Interviewer: The target is the bacterial protein CheW: MQLCTFKLGDYFFGVDVEKVQEVIRHQEMTRIPLAKKEIRGLINLRGQIVTAVDLRLLLGLSKFSDSDEPMNIIICDDDGAVSFQVDEIGDVLDVDESSFEYPPETLKGIARELIQGAYKLTDRLLLVLDADKAVEVTA

The starting binder is a nanobody: QLQLVESGGGLVQAGGSLRLSCTASGSLDLMGWFRQGPGKEREFVAVINLDDGSTYYVDSVKGRFTISRDNAKNTLYLQMNSLKSEDTAVYYCAALYLSRPLRQYWGKGTRVTVSS

In silico complex, binder last:
């Protein structure tokens, strides 16, 4: 299984590479006043309108500030595309299913629903984002 | 799937008025109007939170435009008064299902042309 890896603060994440349309640098965004705080705005990606989401905040971490310029991971599905904004992009990694662990029972709330599990790497834990659920999160 | 249908666009002289309408169905939390002028990016005009009725307008339309909803008809309106040539654009109705906050739905747009 190949994962597109990224950082959110001190955490190391991966998402199924087959779900990733592309990775792009910070883009100018159109405001959506009164939107939920996780929604940073709209990105015009070559005529395709893409909702930009603060993935830190969606997972219960400290949100990006207005001065931050996060990277964008464009996730696509049948209904269109969404940008998850992240701190840094890592490499694509192959992971061995034998090292998979289900999410810990202490993980709760939205983060529990959005994290499929983890892979133990030599020096750190790689958390797996469920791209489909992250796109469909209920408020 | 949500369907959004705009109407009410047209040609109007500066200082005139138009009322845009948008029909939508389903349980909606946030709706609004965006516009795209010639050679410009789509920009925010007005939004309404359908739960509490709060509204927000871009500064350039405050006092001239009013967003409203008729719950019985499931219709969103944009009343546009004192129109200026810079208001010329395609106006889009938008809906955000906050039970799925990562998605947006758009109508096809209705053209408003303000002649001087």
């Amino acid at each position: 299984m190949q994962l597109c890896t990224f950082k959110l603060g001190d955490y190391f994440f991966g998402v199924d590479v087959e779900k990733v349309q592309e990775v792009i640098r910070h883009q100018e965004m159109t405001r959506i006043p009164l939107a939920k705080k996780e929604i940073r705005g709209l990105i015009n990606l070559r005529g395709q309108i893409v909702t930009a989401v603060d993935l830190r905040l969606l997972l219960g971490l400290s949100k990006f500030s207005d001065s931050d310029e996060p990277m964008n991971i464009i996730i696509c599905d049948d209904d269109g595309a969404v940008s998850f904004q992240v701190d840094e992009i890592g490499d694509v990694l192959d992971v061995d299913e034998s090292s998979f662990e289900y999410p810990p029972e202490t993980l709760k709330g939205i983060a529990r629903e959005l994290i499929q599990g983890a892979y133990k790497l030599t020096d750190r834990l790689l958390l797996v984002l469920d791209a489909d659920k992250a796109v469909e999160v209920t408020a | 799937q949500l369907q959004l249908v705009e109407s009410g666009g047209g040609l109007v002289q500066a200082g005139g008025s138009l009322r845009l309408s948008c029909t939508a169905s389903g349980s909606l939390d946030l709706m609004g109007w965006f516009r795209q002028g010639p050679g410009k990016e789509r920009e925010f005009v007005a939004v309404i939170n359908l739960d509490d009725g709060s509204t927000y307008y871009v500064d350039s339309v405050k006092g001239r435009f009013t967003i409203s909803r008729d719950n019985a008809k499931n219709t969103l309106y944009l009343q546009m008064n004192s129109l200026k040539s810079e208001d010329t654009a395609v106006y889009y109705c938008a809906a955000l299902y906050l039970s799925r906050p990562l998605r947006q739905y758009w109508g096809k747009g209705t053209r408003v042309t303000v002649s001087s």

Where do they meet?

Designer: With each chain numbered sequentially, not by an antibody scheme, binder L30, F44, V47 and Y56 gather around the target's P33–A35 loop. The binder's CDR3 loop reaches a hydrophobic patch around target V53, V82 and V135, beside the acidic D77 and D79. These structures are computer models, and every outcome is a prediction drawn from them, not a measurement.

Interviewer: What happens with N49V in CDR2 and L98E in CDR3?

Designer: The candidate ranks worse. Binder N49 grazes target L34 and L98 rests against target K36, but after the swaps there is no reliable pose. I can't assign blame, and neither swap is kept.

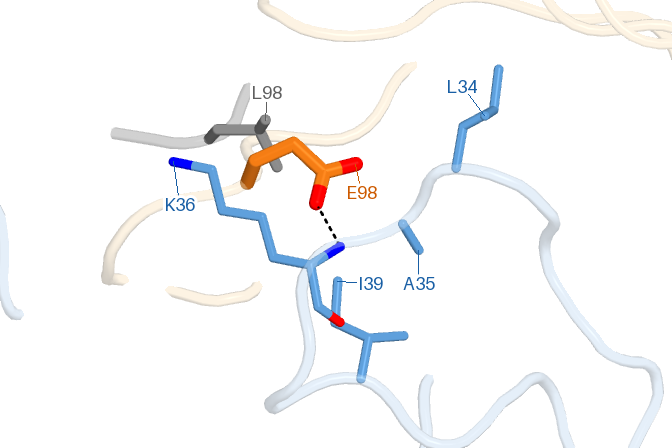
Binder L98E is shown near target L34, A35, K36 and I39, with the old side chain gray, the new one orange and target residues blue. Here and below, any dashes link polar atoms that lie close in one sampled model; the text counts only contacts that most of the models share.

Interviewer: And S54T with Y56K, at the end of CDR2?

Designer: Predicted affinity is about the same. Threonine sits closer against target L34, and lysine covers target P33 and L34 as tyrosine does, while binder L102 loses target V82. The parent sequence, meaning the best so far, stays.

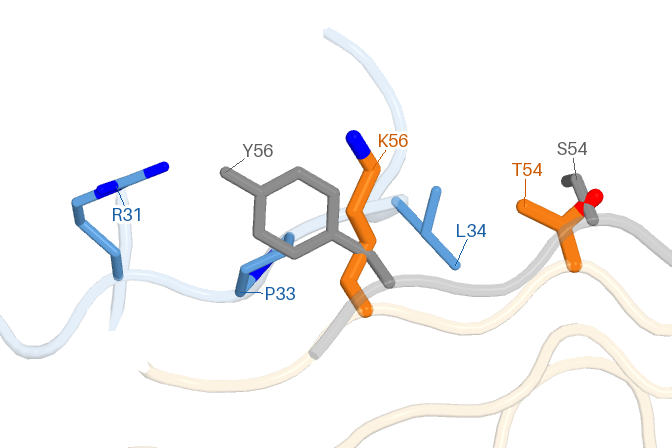
Binder Y56K and S54T appear with target R31, P33 and L34.

Interviewer: What about R103F in CDR3?

Designer: It is predicted to bind worse and is dropped. Arginine forms salt bridges with target D77 and D79, which phenylalanine cannot make. That may matter, but the candidate's placement is too uncertain to tell.

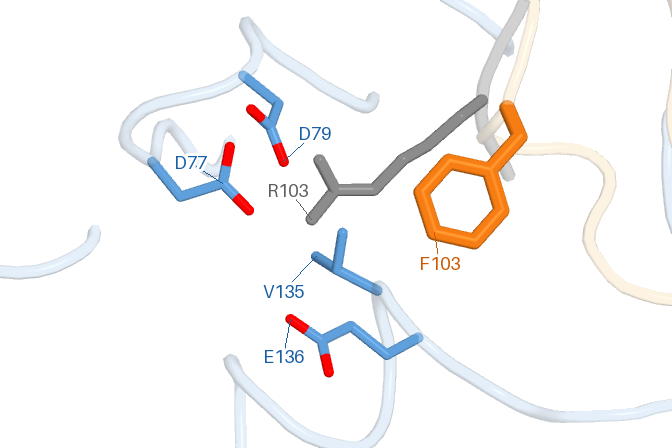
R103F is overlaid on the parent's pose beside target D77, D79, V135 and E136.

Interviewer: How do L98V and S99R fare?

Designer: The ranking hardly moves, so neither is kept. L98's contact with target K36 disappears, as does serine's faint touch on target E136–T138, and neither replacement finds a steady partner. Binder L102 gains target L58 but loses V82 and F84.

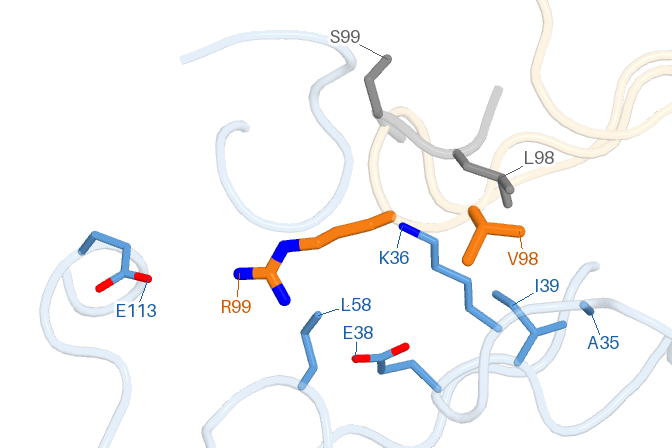
S99R and L98V are shown near target K36, E38 and E113, with the parent overlaid on the new pose.

Interviewer: And S54D with L102V?

Designer: Predicted affinity is essentially unchanged, and the parent sequence stands. Binder position 54 skims target L34 either way. L102 hydrogen-bonds through its backbone to target T51 and packs against V53, V82, F84 and V135, whereas valine only brushes target I39 and T51. The contacts don't explain why that loss is tolerated.

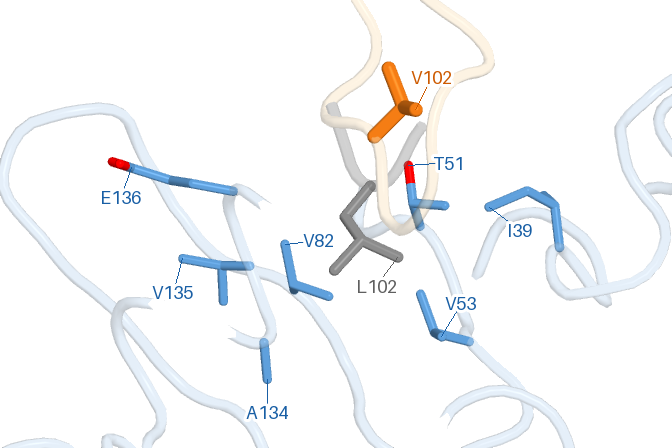
L102V appears among target I39, T51, V53, V82 and V135.

Interviewer: What do D51E and L98S do?

Designer: They rank level with the parent sequence and aren't adopted. Binder position 51, in CDR2, has no stable contact with either side chain. Serine at 98 gives up target K36, which forms a salt bridge with binder D29 instead, possibly compensating.

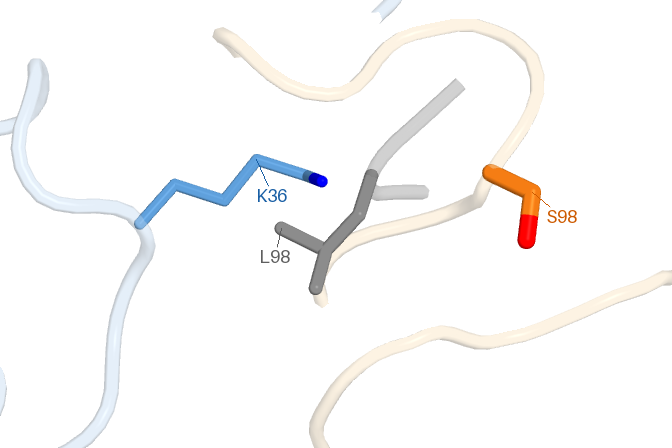
L98S is shown beside target K36.

Interviewer: What about Y56R with L102Y?

Designer: This candidate ranks far better and becomes the parent sequence. R56 still lies against target P33 and L34. Y102 keeps the backbone bond to target T51 and the packing against V53, V82 and F84, trading V135 for I39 and T51. Binder R100 also gains a salt bridge to target E113. The larger ring may fill the hydrophobic patch more fully, though the two swaps share the result.

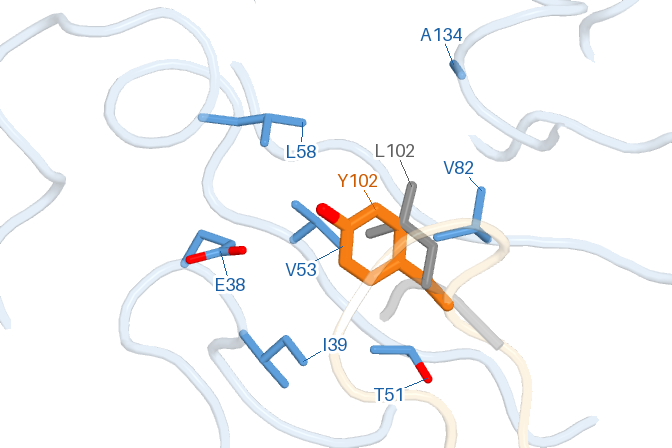
L102Y appears with target I39, T51, V53, L58 and V82.

Interviewer: From there, how do P101L and Q104T do?

Designer: The modelled interface deteriorates sharply, so both are discarded. P101 contacts target V135 and V137, while leucine meets the charged E136. Q104 packs against target L42 and I49 and bonds to the I49 backbone, while threonine offers only a hydrogen bond to target T51. Lost hydrophobic packing at either position could be responsible.

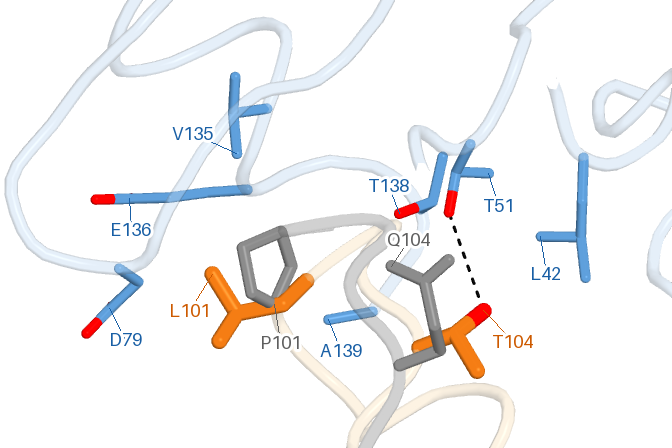
P101L and Q104T are shown with target L42, T51, V135 and E136.

Interviewer: And R56L with L98F?

Designer: Predicted affinity is much lower, and neither carries forward. Binder position 56 still touches target P33 and L34, and 98 still touches target A35 and K36, so the contacts leave this unexplained.

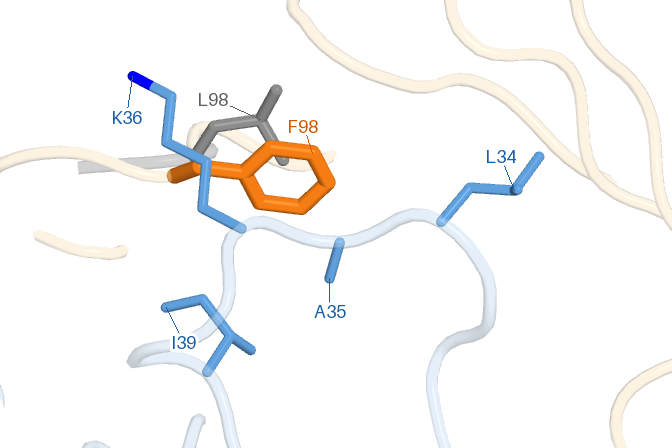
L98F appears near target L34, A35, K36 and I39.

Interviewer: What does Q104F do alone?

Designer: It is expected to reduce affinity, so glutamine stays. Phenylalanine leaves target L42 and I49 for I32, with a backbone hydrogen bond to target T51. Binder L96 shifts from target I32 to I39, suggesting that the bulky ring displaces its neighbours.

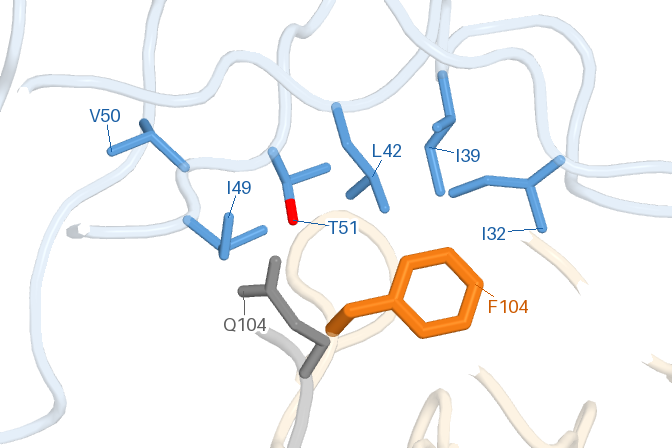
Q104F is shown among target I32, L42, I49 and T51.

Interviewer: And Y97R, near the start of CDR3?

Designer: It ranks worse and is set aside. Tyrosine lightly touches target I39 and V137, and arginine only I39. The cost may be indirect, since binder Y102 loses its backbone bond to target T51 and binder P101 loses target V135.

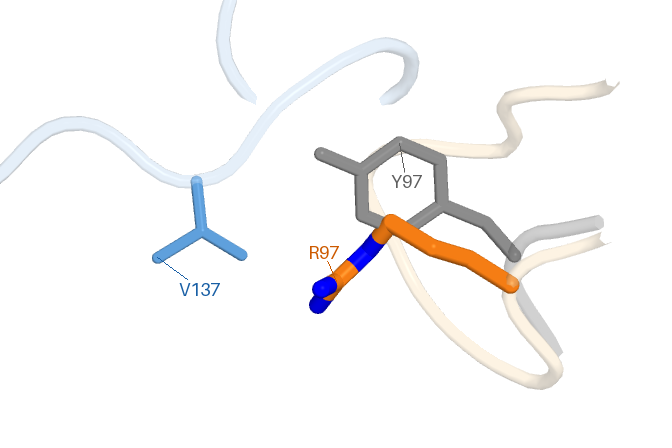
Y97R appears beside target V137.

Interviewer: What happens with D51E and R103F together?

Designer: The modelled interface improves, and both join the parent sequence. Binder position 51 still has no steady partner. At 103, the salt bridge to target D77 gives way to broad packing across target D77, D79, G80, A81, V82 and V135. That plausibly helps, but R103F alone ranks worse in the starting design. Any benefit seems to depend on context, which here includes binder E51, R56 and Y102.

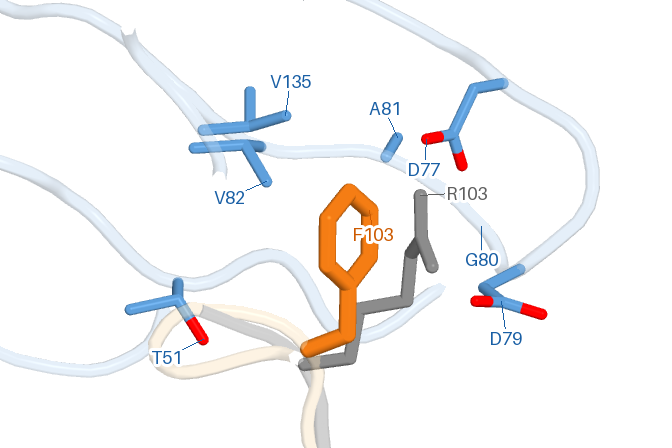
R103F is shown with target D77, D79, G80, A81, V82 and V135.

Interviewer: How about N49W with Y102K?

Designer: That pair is predicted to bind far worse and is rejected. In the parent sequence, N49 grazes target L34, while Y102 hydrogen-bonds to target E38 and covers the hydrophobic patch. The candidate has no dependable pose. A charge on that patch or bulk at 49 could each be costly.

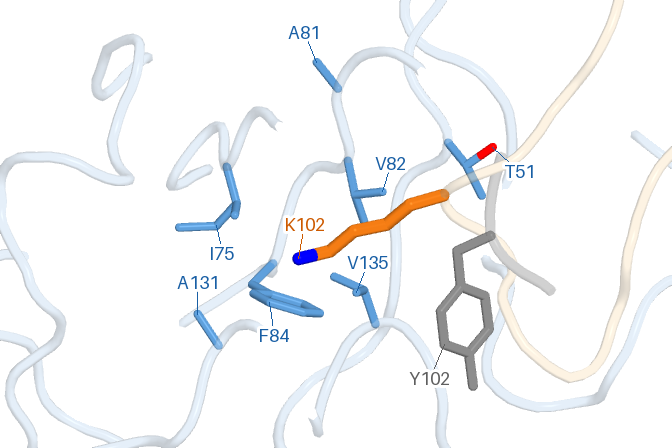
Y102K is overlaid on the parent's pose near target T51, V82, F84 and V135.

Interviewer: And N49L by itself?

Designer: It ranks far worse, so asparagine remains. Leucine touches target L34 just as lightly, but binder D29 loses a salt bridge with target K36, and binder F34 loses target I32. Every candidate with a hydrophobic residue at 49 has fallen back, so asparagine may support the loop's shape, although only this swap isolates the position.

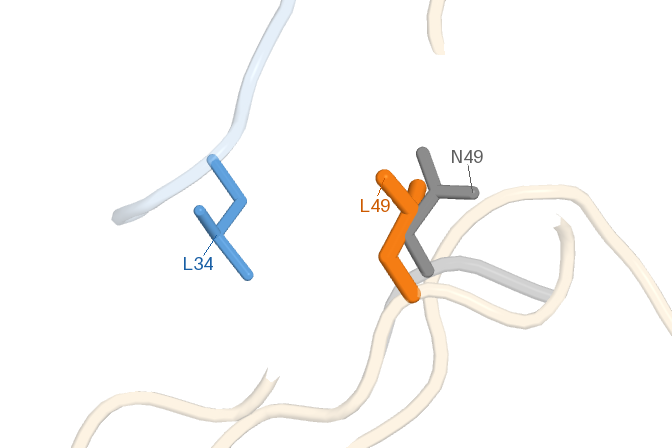
N49L appears next to target L34.

Interviewer: What about Q104I?

Designer: It is expected to enhance affinity and enters the parent sequence. Glutamine's hydrogen bonds to target I49 and T51 are replaced by packing against target L42, V50 and T51. Binder Y102 also reaches target L58, and binder Y105 hydrogen-bonds to target D79. A medium-sized aliphatic side chain seems to suit these largely nonpolar strands better than an amide or a big ring.

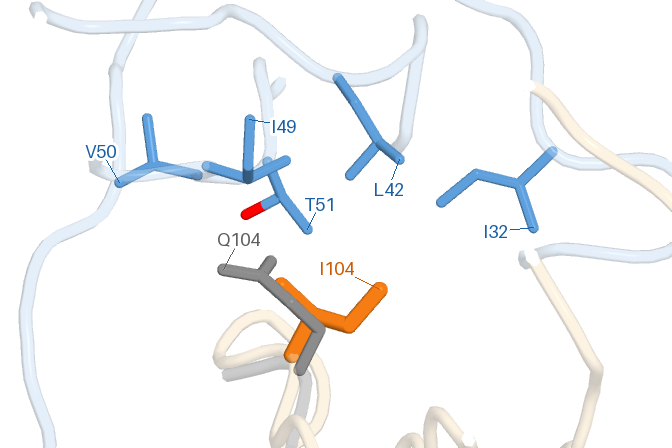
Q104I is shown with target L42, I49, V50 and T51.

Interviewer: How does Y102M fare?

Designer: Predicted affinity is lower, and tyrosine is retained. Methionine preserves the backbone bond to target T51 and contact with V53 and V135, but loses target E38, I39, L58 and V82. This single swap suggests that the ring's breadth matters in this parent sequence.

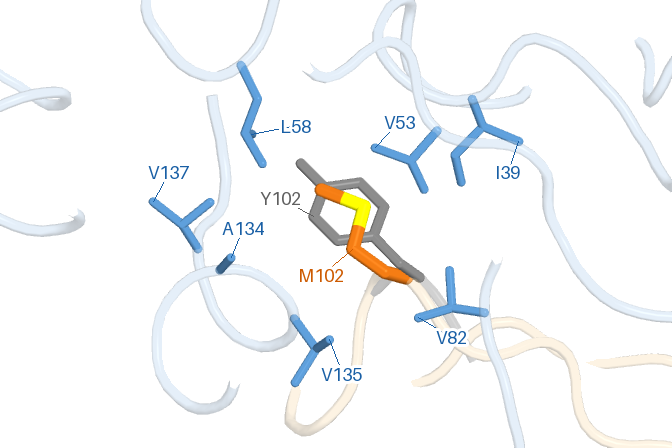
Y102M appears among target I39, V53, L58, V82 and V135.

Interviewer: And T55M with I104L?

Designer: The candidate ranks about the same, so neither is taken up. Binder position 55 only skims target L34 before and after. Leucine at 104 keeps target L42 and exchanges V50 and T51 for I32, consistent with a similar aliphatic side chain serving about as well.

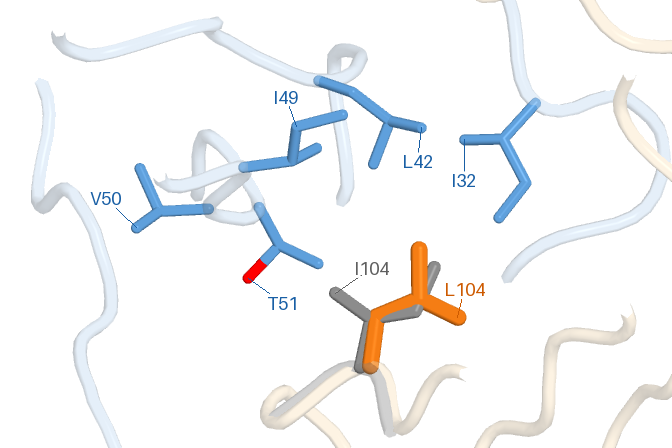
I104L is shown near target I32, L42, V50 and T51.

Interviewer: Which design comes out best overall?

Designer: The one carrying D51E, Y56R, L102Y, R103F and Q104I, which ranks far better than the start and has a confidently modelled interface: QLQLVESGGGLVQAGGSLRLSCTASGSLDLMGWFRQGPGKEREFVAVINLEDGSTRYVDSVKGRFTISRDNAKNTLYLQMNSLKSEDTAVYYCAALYLSRPYFIYWGKGTRVTVSS

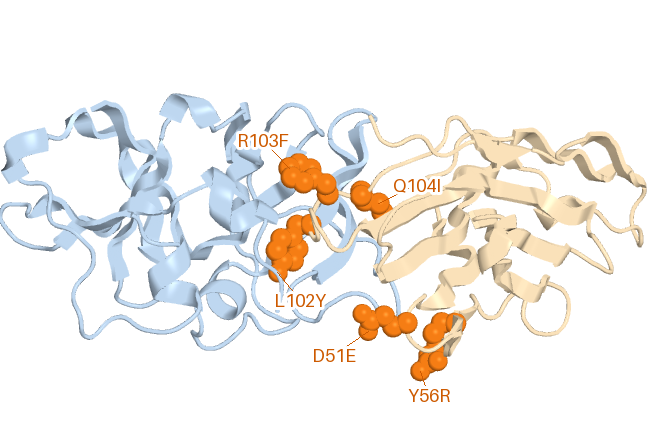
The whole final complex shows the target in pale blue and the binder in pale orange, with side chains that differ from the start as orange spheres.

Interviewer: So what does this target want from a binder?

Designer: The predictions favor broad packing from CDR3. That means tyrosine at 102 over target I39, V53, L58 and V82, with its backbone bonded to target T51. Alongside that tyrosine, they favor phenylalanine at 103 against target D77–V82 and V135, and at 104 isoleucine, or perhaps leucine, against target L42.

Around this core, binder R100 and Y105 supply polar partners for the target's acidic loop, and binder W106 covers target L42 and I49. Binder L30, F44, V47 and R56 hold the target's P33–A35 loop.

The predictions also favor keeping binder N49 and Y97, despite their sparse contacts, and avoiding methionine at 102 and phenylalanine at 104. The pairs P101L with Q104T, R56L with L98F, and N49W with Y102K are strongly disfavored, though no single swap in them can take the blame.